Side-chain substitutions in a minibinder against a DUF4198 protein

The surface this binder covers is a patch of strands and loops, rich in aromatic side chains, on a DUF4198 domain-containing protein from an Omnitrophica bacterium. The 82-residue minibinder pairs one strand with a target strand and rests a helix, further strands and a loop on the surrounding surface.

The target, possibly one domain of the full protein: MKTFRPLPLILLFVAMPCFSHPHFFKEVRFAFERGSDTDQWISVSHITVPYNEIAAGSLPSGESWHLGFAMLKTGTKMKIGSTEIEAGEYTLNAKRESESDWSLLLLPKGKEGSDNQIHLKGELIDGLENEEHLTIEIHPVGDKEHTQVVLEVRFGPYSIQAPIEK

The starting binder: MTEKEIYKELSEKVKDKKSFEDISAVLNEYEKENGVFIGIRDLIEEEDEDGNVKITFTATVIIPENGDANNLKIKEVTIIVQ

Here is the predicted structure of the unmutated complex.
Amino acid sequence: MKTFRPLPLILLFVAMPCFSHPHFFKEVRFAFERGSDTDQWISVSHITVPYNEIAAGSLPSGESWHLGFAMLKTGTKMKIGSTEIEAGEYTLNAKRESESDWSLLLLPKGKEGSDNQIHLKGELIDGLENEEHLTIEIHPVGDKEHTQVVLEVRFGPYSIQAPIEK
Amino acid sequence: MTEKEIYKELSEKVKDKKSFEDISAVLNEYEKENGVFIGIRDLIEEEDEDGNVKITFTATVIIPENGDANNLKIKEVTIIVQ
Repeated sequence: MKTFRPLPLILLFVAMPCFSHPHFFKEVRFAFERGSDTDQWISVSHITVPYNEIAAGSLPSGESWHLGFAMLKTGTKMKIGSTEIEAGEYTLNAKRESESDWSLLLLPKGKEGSDNQIHLKGELIDGLENEEHLTIEIHPVGDKEHTQVVLEVRFGPYSIQAPIEK
Repeated sequence: MTEKEIYKELSEKVKDKKSFEDISAVLNEYEKENGVFIGIRDLIEEEDEDGNVKITFTATVIIPENGDANNLKIKEVTIIVQ
């Protein structure tokens, strides 16, 4: 009987690697209460896609990007970026408002059109160290007491942060 | 596309691959051929005493209905390559 040992993950850099890259499925879940049966949670999932500065630079103002097919789910009603969000499932997109200005949009699953879009007011931080892959996080911020939770979308030099209140 | 169809097709296409890099290339080609997007999770790579490799992963397959990024079906399959 053969036995198997775990292998270290090997990331290889190739001189011309732009055409074949692994994509990972990422999911972040944040629960505001302990217990496996709580409805006091929010989650976001997406595919880790590379940030392409050329493709992002060509997205016209007013157009949206699907953020690696991001899905946001909530078990209970909560406020995100000053907007009340009912429990449910949503697609999460980023909209390019101008050359360097982005906002976050939710669309309830099964709905269509701009009338059903929910704008999440958030703080845009620009000029950060370049993030080579899209990442979406839900994490506490602040001092050691961590009294505020934010939804953060990072890609390229940008961070879009929307506070979450239940 | 059903999970059974996805599993059968992906398993066949990756069965002779020896590395994660080669498997990733197969998955990228599958995406293009079928108009879907694949995210990998729960990747496990193992090697036995003789250097034989076993690679296990879960493919989350995202299928935009009618090309609509807001109308998605999601299928998951777990594949073992030995």

All structures and outcomes here are predictions, with no measured affinities behind them. Each candidate is built from, and compared with, the best design so far, called the parent sequence. Substitutions always refer to the binder.

1. What does T60V do in the binder's third strand? It is predicted to improve binding greatly, and joins the parent sequence. Threonine and valine both lie against target Phe25 and are similar in shape. Exchanging a hydroxyl for a methyl probably gives that ring a better nonpolar partner.

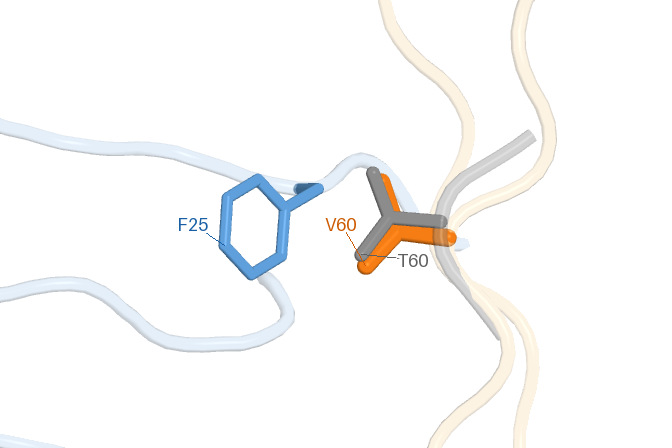
T60V beside target Phe25, with the old side chain gray, the new one orange and target residues blue. Throughout, dashed lines are the polar contacts of just the one model drawn; the discussion ignores those that don't recur across predictions.

2. How does the binder respond to S24R/I40K? The predicted effect is strongly negative, and no reliable binding arrangement emerges. In the parent sequence, Ser24 grazes target Ser20 and Pro22, while Ile40 makes backbone hydrogen bonds with target His23 and Phe25 and leans on Phe24. A charge may be unwelcome beside that ring, though either substitution could be responsible.

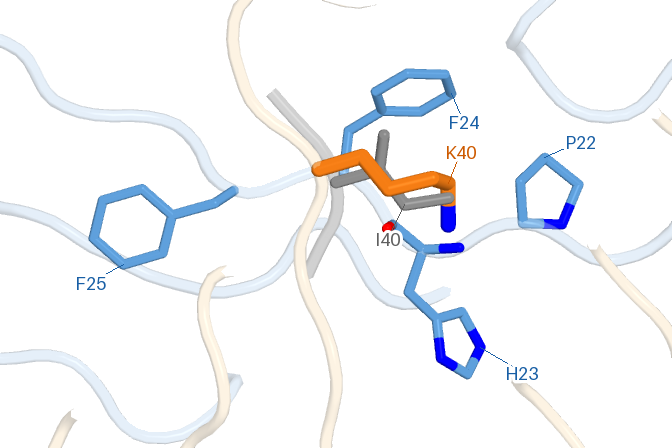
I40K laid onto the parent's pose, with target Pro22, His23, Phe24 and Phe25.

3. Where does E31K/I38M/N70S rank? It comes out far behind in the prediction, with its placement uncertain. Binder Glu31 and Ile38 only skim the target, whereas binder Asn70 hydrogen-bonds to target Thr91 and Asn93. Serine may be too short to do likewise, but its share of the loss is not isolated.

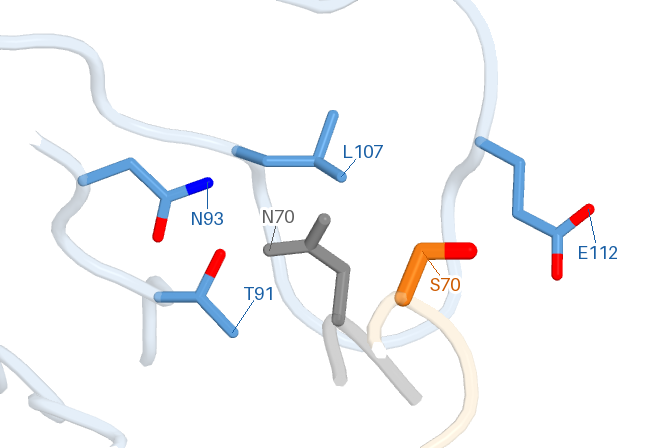
N70S with target Thr91, Asn93, Leu107 and Glu112.

4. What follows from N52L/V60Y, both in the third strand? The pair is predicted to impair binding. Binder position 52 loses its faint contact with target Lys2 and Phe4. Tyrosine, like valine, meets target Phe25, but the binder shifts, perhaps to accommodate the larger ring.

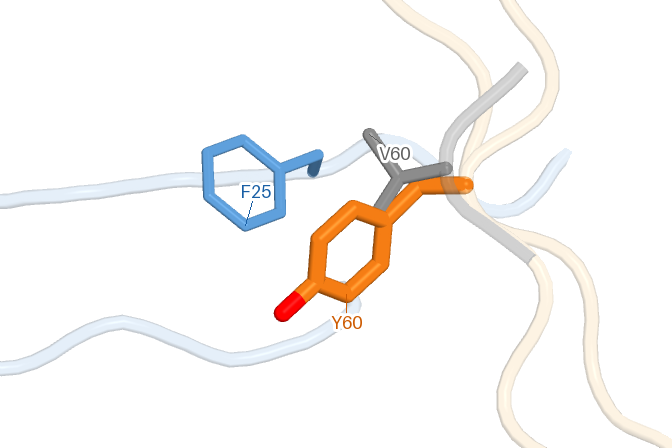
V60Y next to target Phe25.

5. And if one phenylalanine goes while another arrives, as in F37K/L72F? This is predicted to be advantageous, and both substitutions are kept. In the binder's fourth strand, Leu72 meets only target Phe69; Phe72 also reaches Met71 and Thr91, and makes a backbone hydrogen bond to Lys109. Binder Lys37 retains contact with target Phe69 and adds Ile47. Elsewhere, binder Asn28 gains a hydrogen bond to target Ser20, and binder Ala69 leaves target Phe69. Broader coverage of this patch plausibly explains the joint gain.

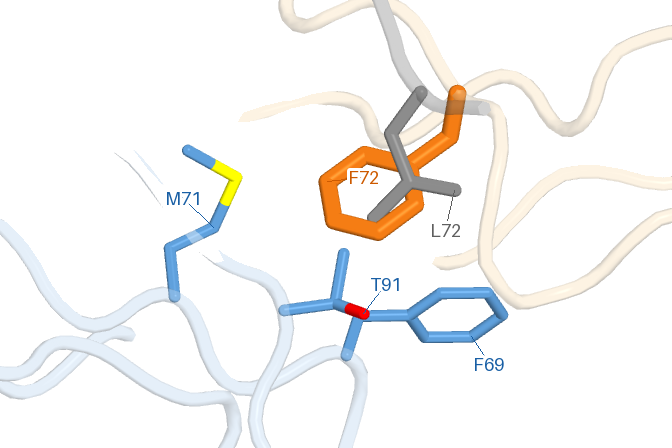
L72F with target Phe69, Met71 and Thr91.

6. How does E21Y/S24L fare on the second helix? It comes out behind in the prediction. Neither residue at binder position 21 engages the target consistently. Leucine sits more firmly on target Pro22 than serine does, but binder Phe20 loses target Pro22 and Phe24, suggesting that the new contact comes at a neighbour's expense.

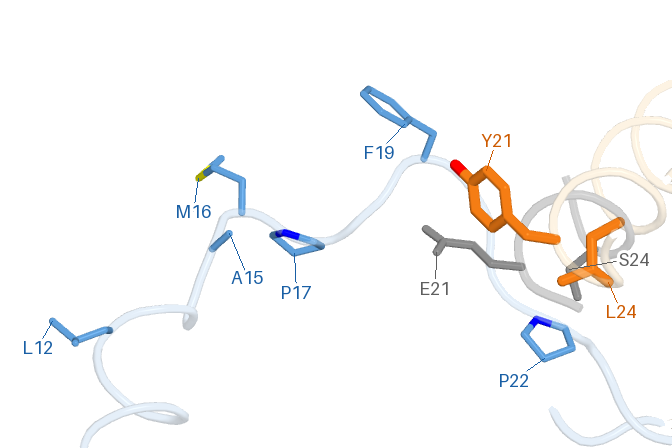
E21Y/S24L with target residues including Pro17, Phe19 and Pro22.

7. What happens when G39I adds a side chain to the first strand? It is predicted to be severely damaging, leaving no dependable model of the complex. Binder Gly39 lies close to target His23, Phe24, Phe25 and Ile47, right beside the paired backbones. There is probably no room for isoleucine.

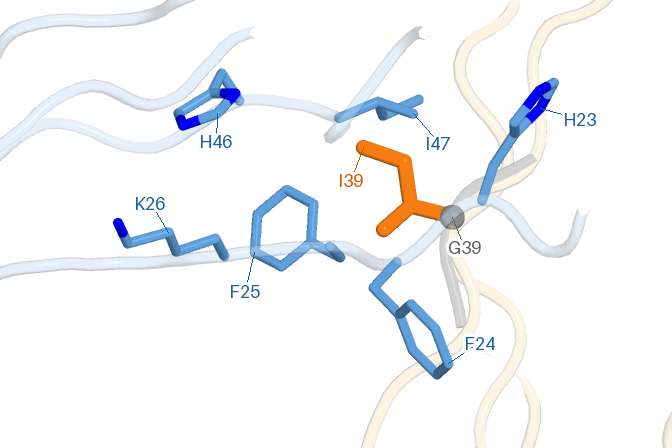
G39I laid onto the parent's pose, with target residues including His23, Phe25 and Ile47.

8. Does A25S, on the second helix, change anything? It is predicted to be tolerated, ranking about level, and the parent sequence stands. Serine turns alanine's glancing contact with target Ser20 into a hydrogen bond, but binder Asn28 loses its own bond to that residue. The changes may simply cancel.

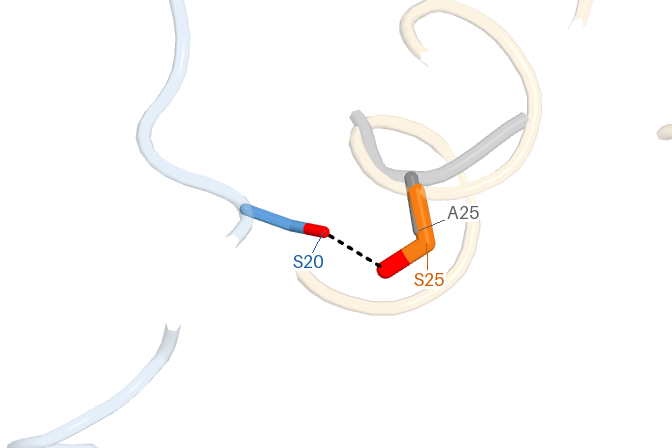
A25S beside target Ser20.

9. What should we expect of I40E/E49D/N71S? The predicted effect is heavily negative, and the binder cannot be placed with confidence. In the parent's loops, Glu49 brushes target Thr3 and Asn71 rests on target Glu112. As in candidate 2, a charge replaces binder Ile40 beside target Phe24, a reasonable suspect, although neither candidate tests it alone.

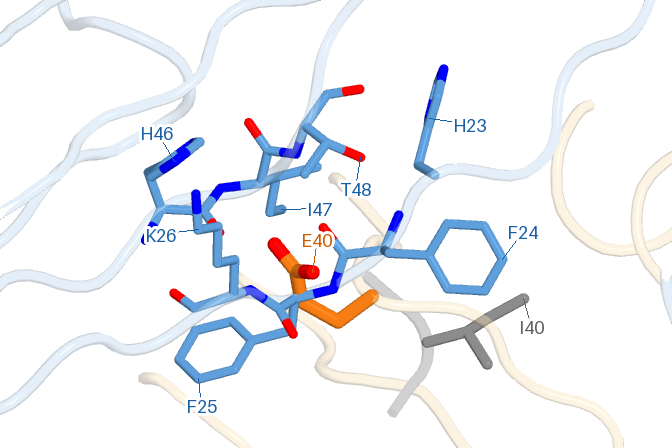
I40E laid onto the parent's pose, with target residues including His23, Phe24 and Phe25.

10. Which way does F20L/A25R/E49Q move the design? It comes out ahead in the prediction and becomes the parent sequence. Binder Leu20 keeps phenylalanine's contact with target Pro22 but not Phe24. Arginine, like alanine, only grazes target Ser20, and glutamine gives up a faint contact with target Thr3. These contacts do not explain the gain.

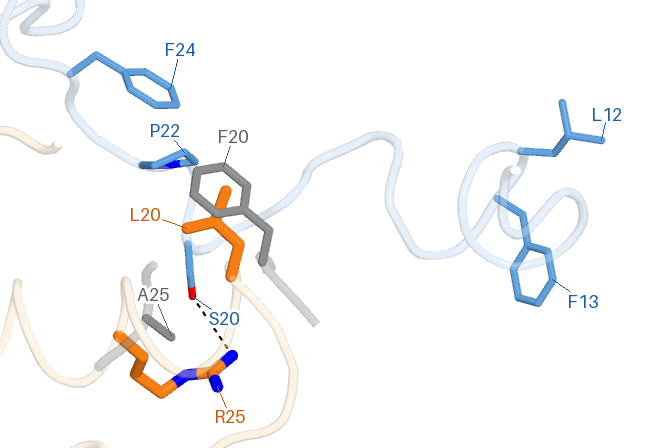
F20L/A25R with target residues including Ser20, Pro22 and Phe24.

11. What about G39L, whose side chain branches farther from the backbone than isoleucine's? It is predicted to impair binding severely. Where glycine nestles near target His23 through Phe25, leucine yields no trustworthy arrangement. Both replacements point to a lack of space, wherever the branch falls.

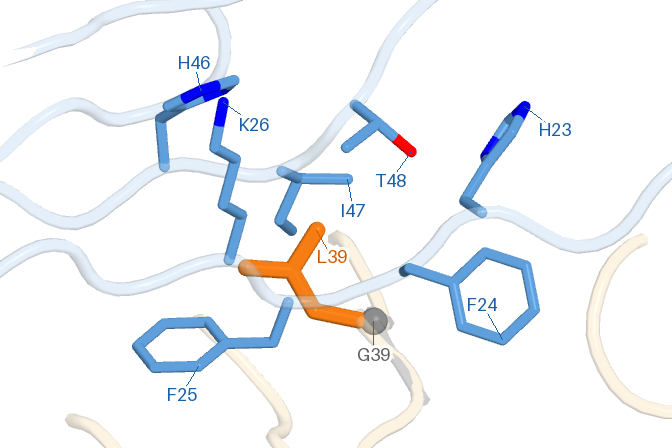
G39L laid onto the parent's pose, with target residues including His23, Phe25 and Ile47.

12. What does reversing a charge with R25E do? The predicted effect is about neutral, so arginine stays. Glutamate makes fuller contact with target Ser20, to no evident benefit. Together with A25S, this suggests that binder position 25 is permissive.

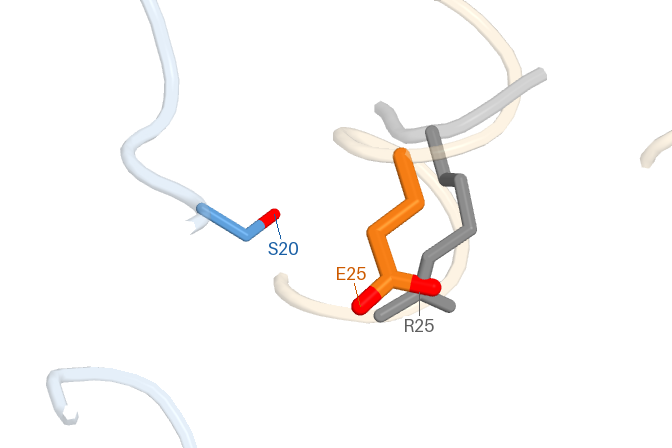
R25E near target Ser20.

13. How does E21D/F72G compare with the parent sequence? It falls far behind in the prediction. Binder position 21 loses only a light touch on target Ser20. Glycine, however, gives up the ring's contacts with target Phe69, Met71 and Thr91 and merely skims Lys109. Binder Pro64 also leaves target Phe69, and binder Asn70 loses its hydrogen bond to target Asn93. The missing ring is the likelier cause.

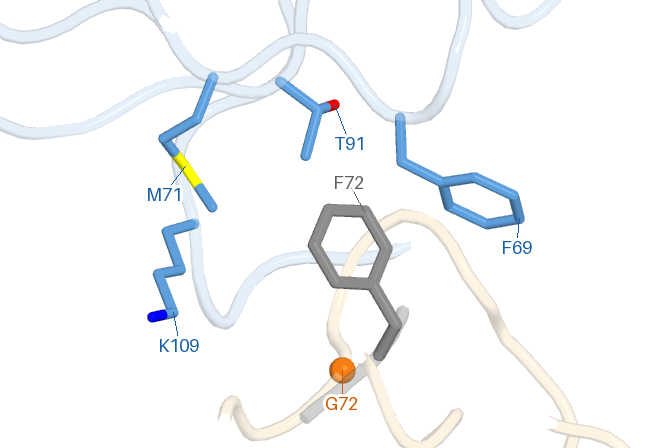
F72G with target Phe69, Met71, Thr91 and Lys109.

14. What comes of the larger hydrophobic side chains in E21F/S24M/A69F? They are predicted to be very damaging together. Binder position 21 loses its slight contact with target Ser20, methionine takes serine's place on target Pro22, and binder position 69 adds target Phe69 to its contact with His66. Meanwhile binder Leu20 leaves target Pro22, and binder Asn70 no longer nestles against target Thr91. As in candidate 6, added bulk may displace neighbours.

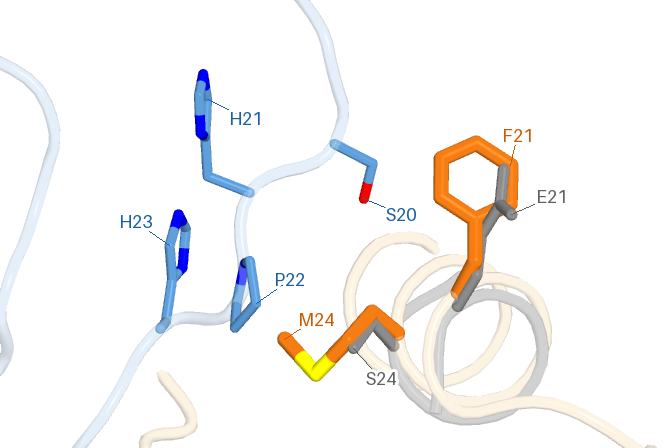
E21F/S24M with target Ser20, His21, Pro22 and His23.

15. Does exchanging isomers in L20I/I40L matter? The pair is predicted to impair binding and is not kept. Binder Ile20 has a looser hold on target Pro22 than leucine does, while binder Leu40 preserves the backbone pairing and the contact with target Phe24. Binder Leu43 now meets that ring too, but binder Arg41 and Asn70 lose their close fit with target Phe25 and Thr91, respectively. Shape seems to count at one or both substituted positions.

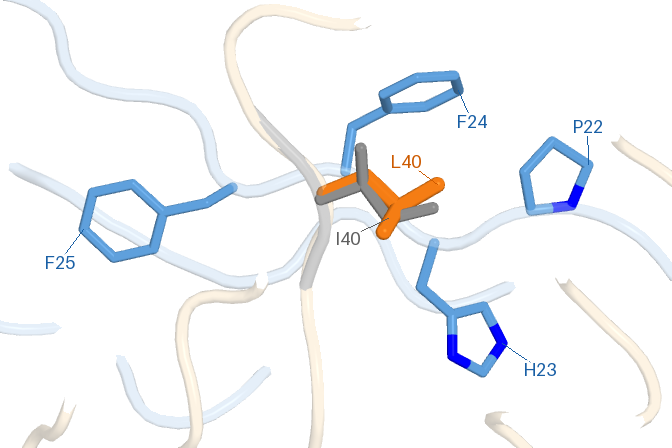
I40L with target Pro22, His23, Phe24 and Phe25.

The best design overall is candidate 10, carrying F20L/A25R/F37K/E49Q/T60V/L72F. It comes out far ahead of the start in the prediction, with a confidently modelled interface.

Its sequence: MTEKEIYKELSEKVKDKKSLEDISRVLNEYEKENGVKIGIRDLIEEEDQDGNVKITFTAVVIIPENGDANNFKIKEVTIIVQ

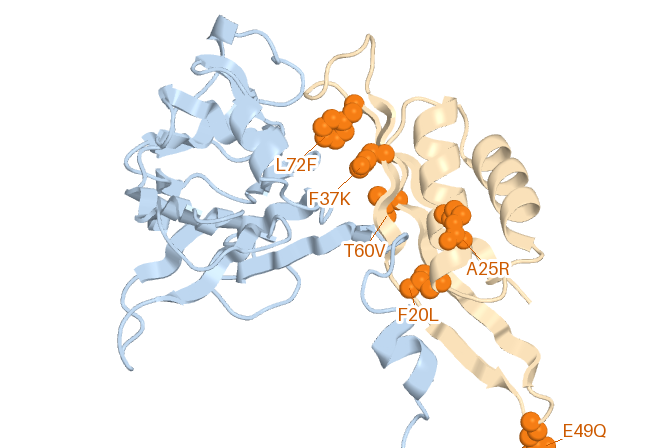
The final complex, with the target pale blue, the binder pale orange and side chains that differ from the start as orange spheres.

So what does this target want from a binder? The predictions favor a strand paired with target His23 and Phe25, with glycine at binder position 39 and isoleucine at 40, and a compact, nonpolar valine at 60 against target Phe25. Around target Phe69, they favor broad coverage by binder Phe72, Ile62, Pro64 and Lys37, with binder Asn70 hydrogen-bonding to target Thr91 and Asn93. Binder Leu20 and a small Ser24 cover target Pro22, while binder position 25 accepts either charge.

The clearest thing to avoid is a bulky side chain at binder position 39. Less certainly, because these substitutions come in combinations, the predictions disfavor a charge at 40, a large ring at 60, extra bulk at 24, and shortening the side chains at 70 or 72.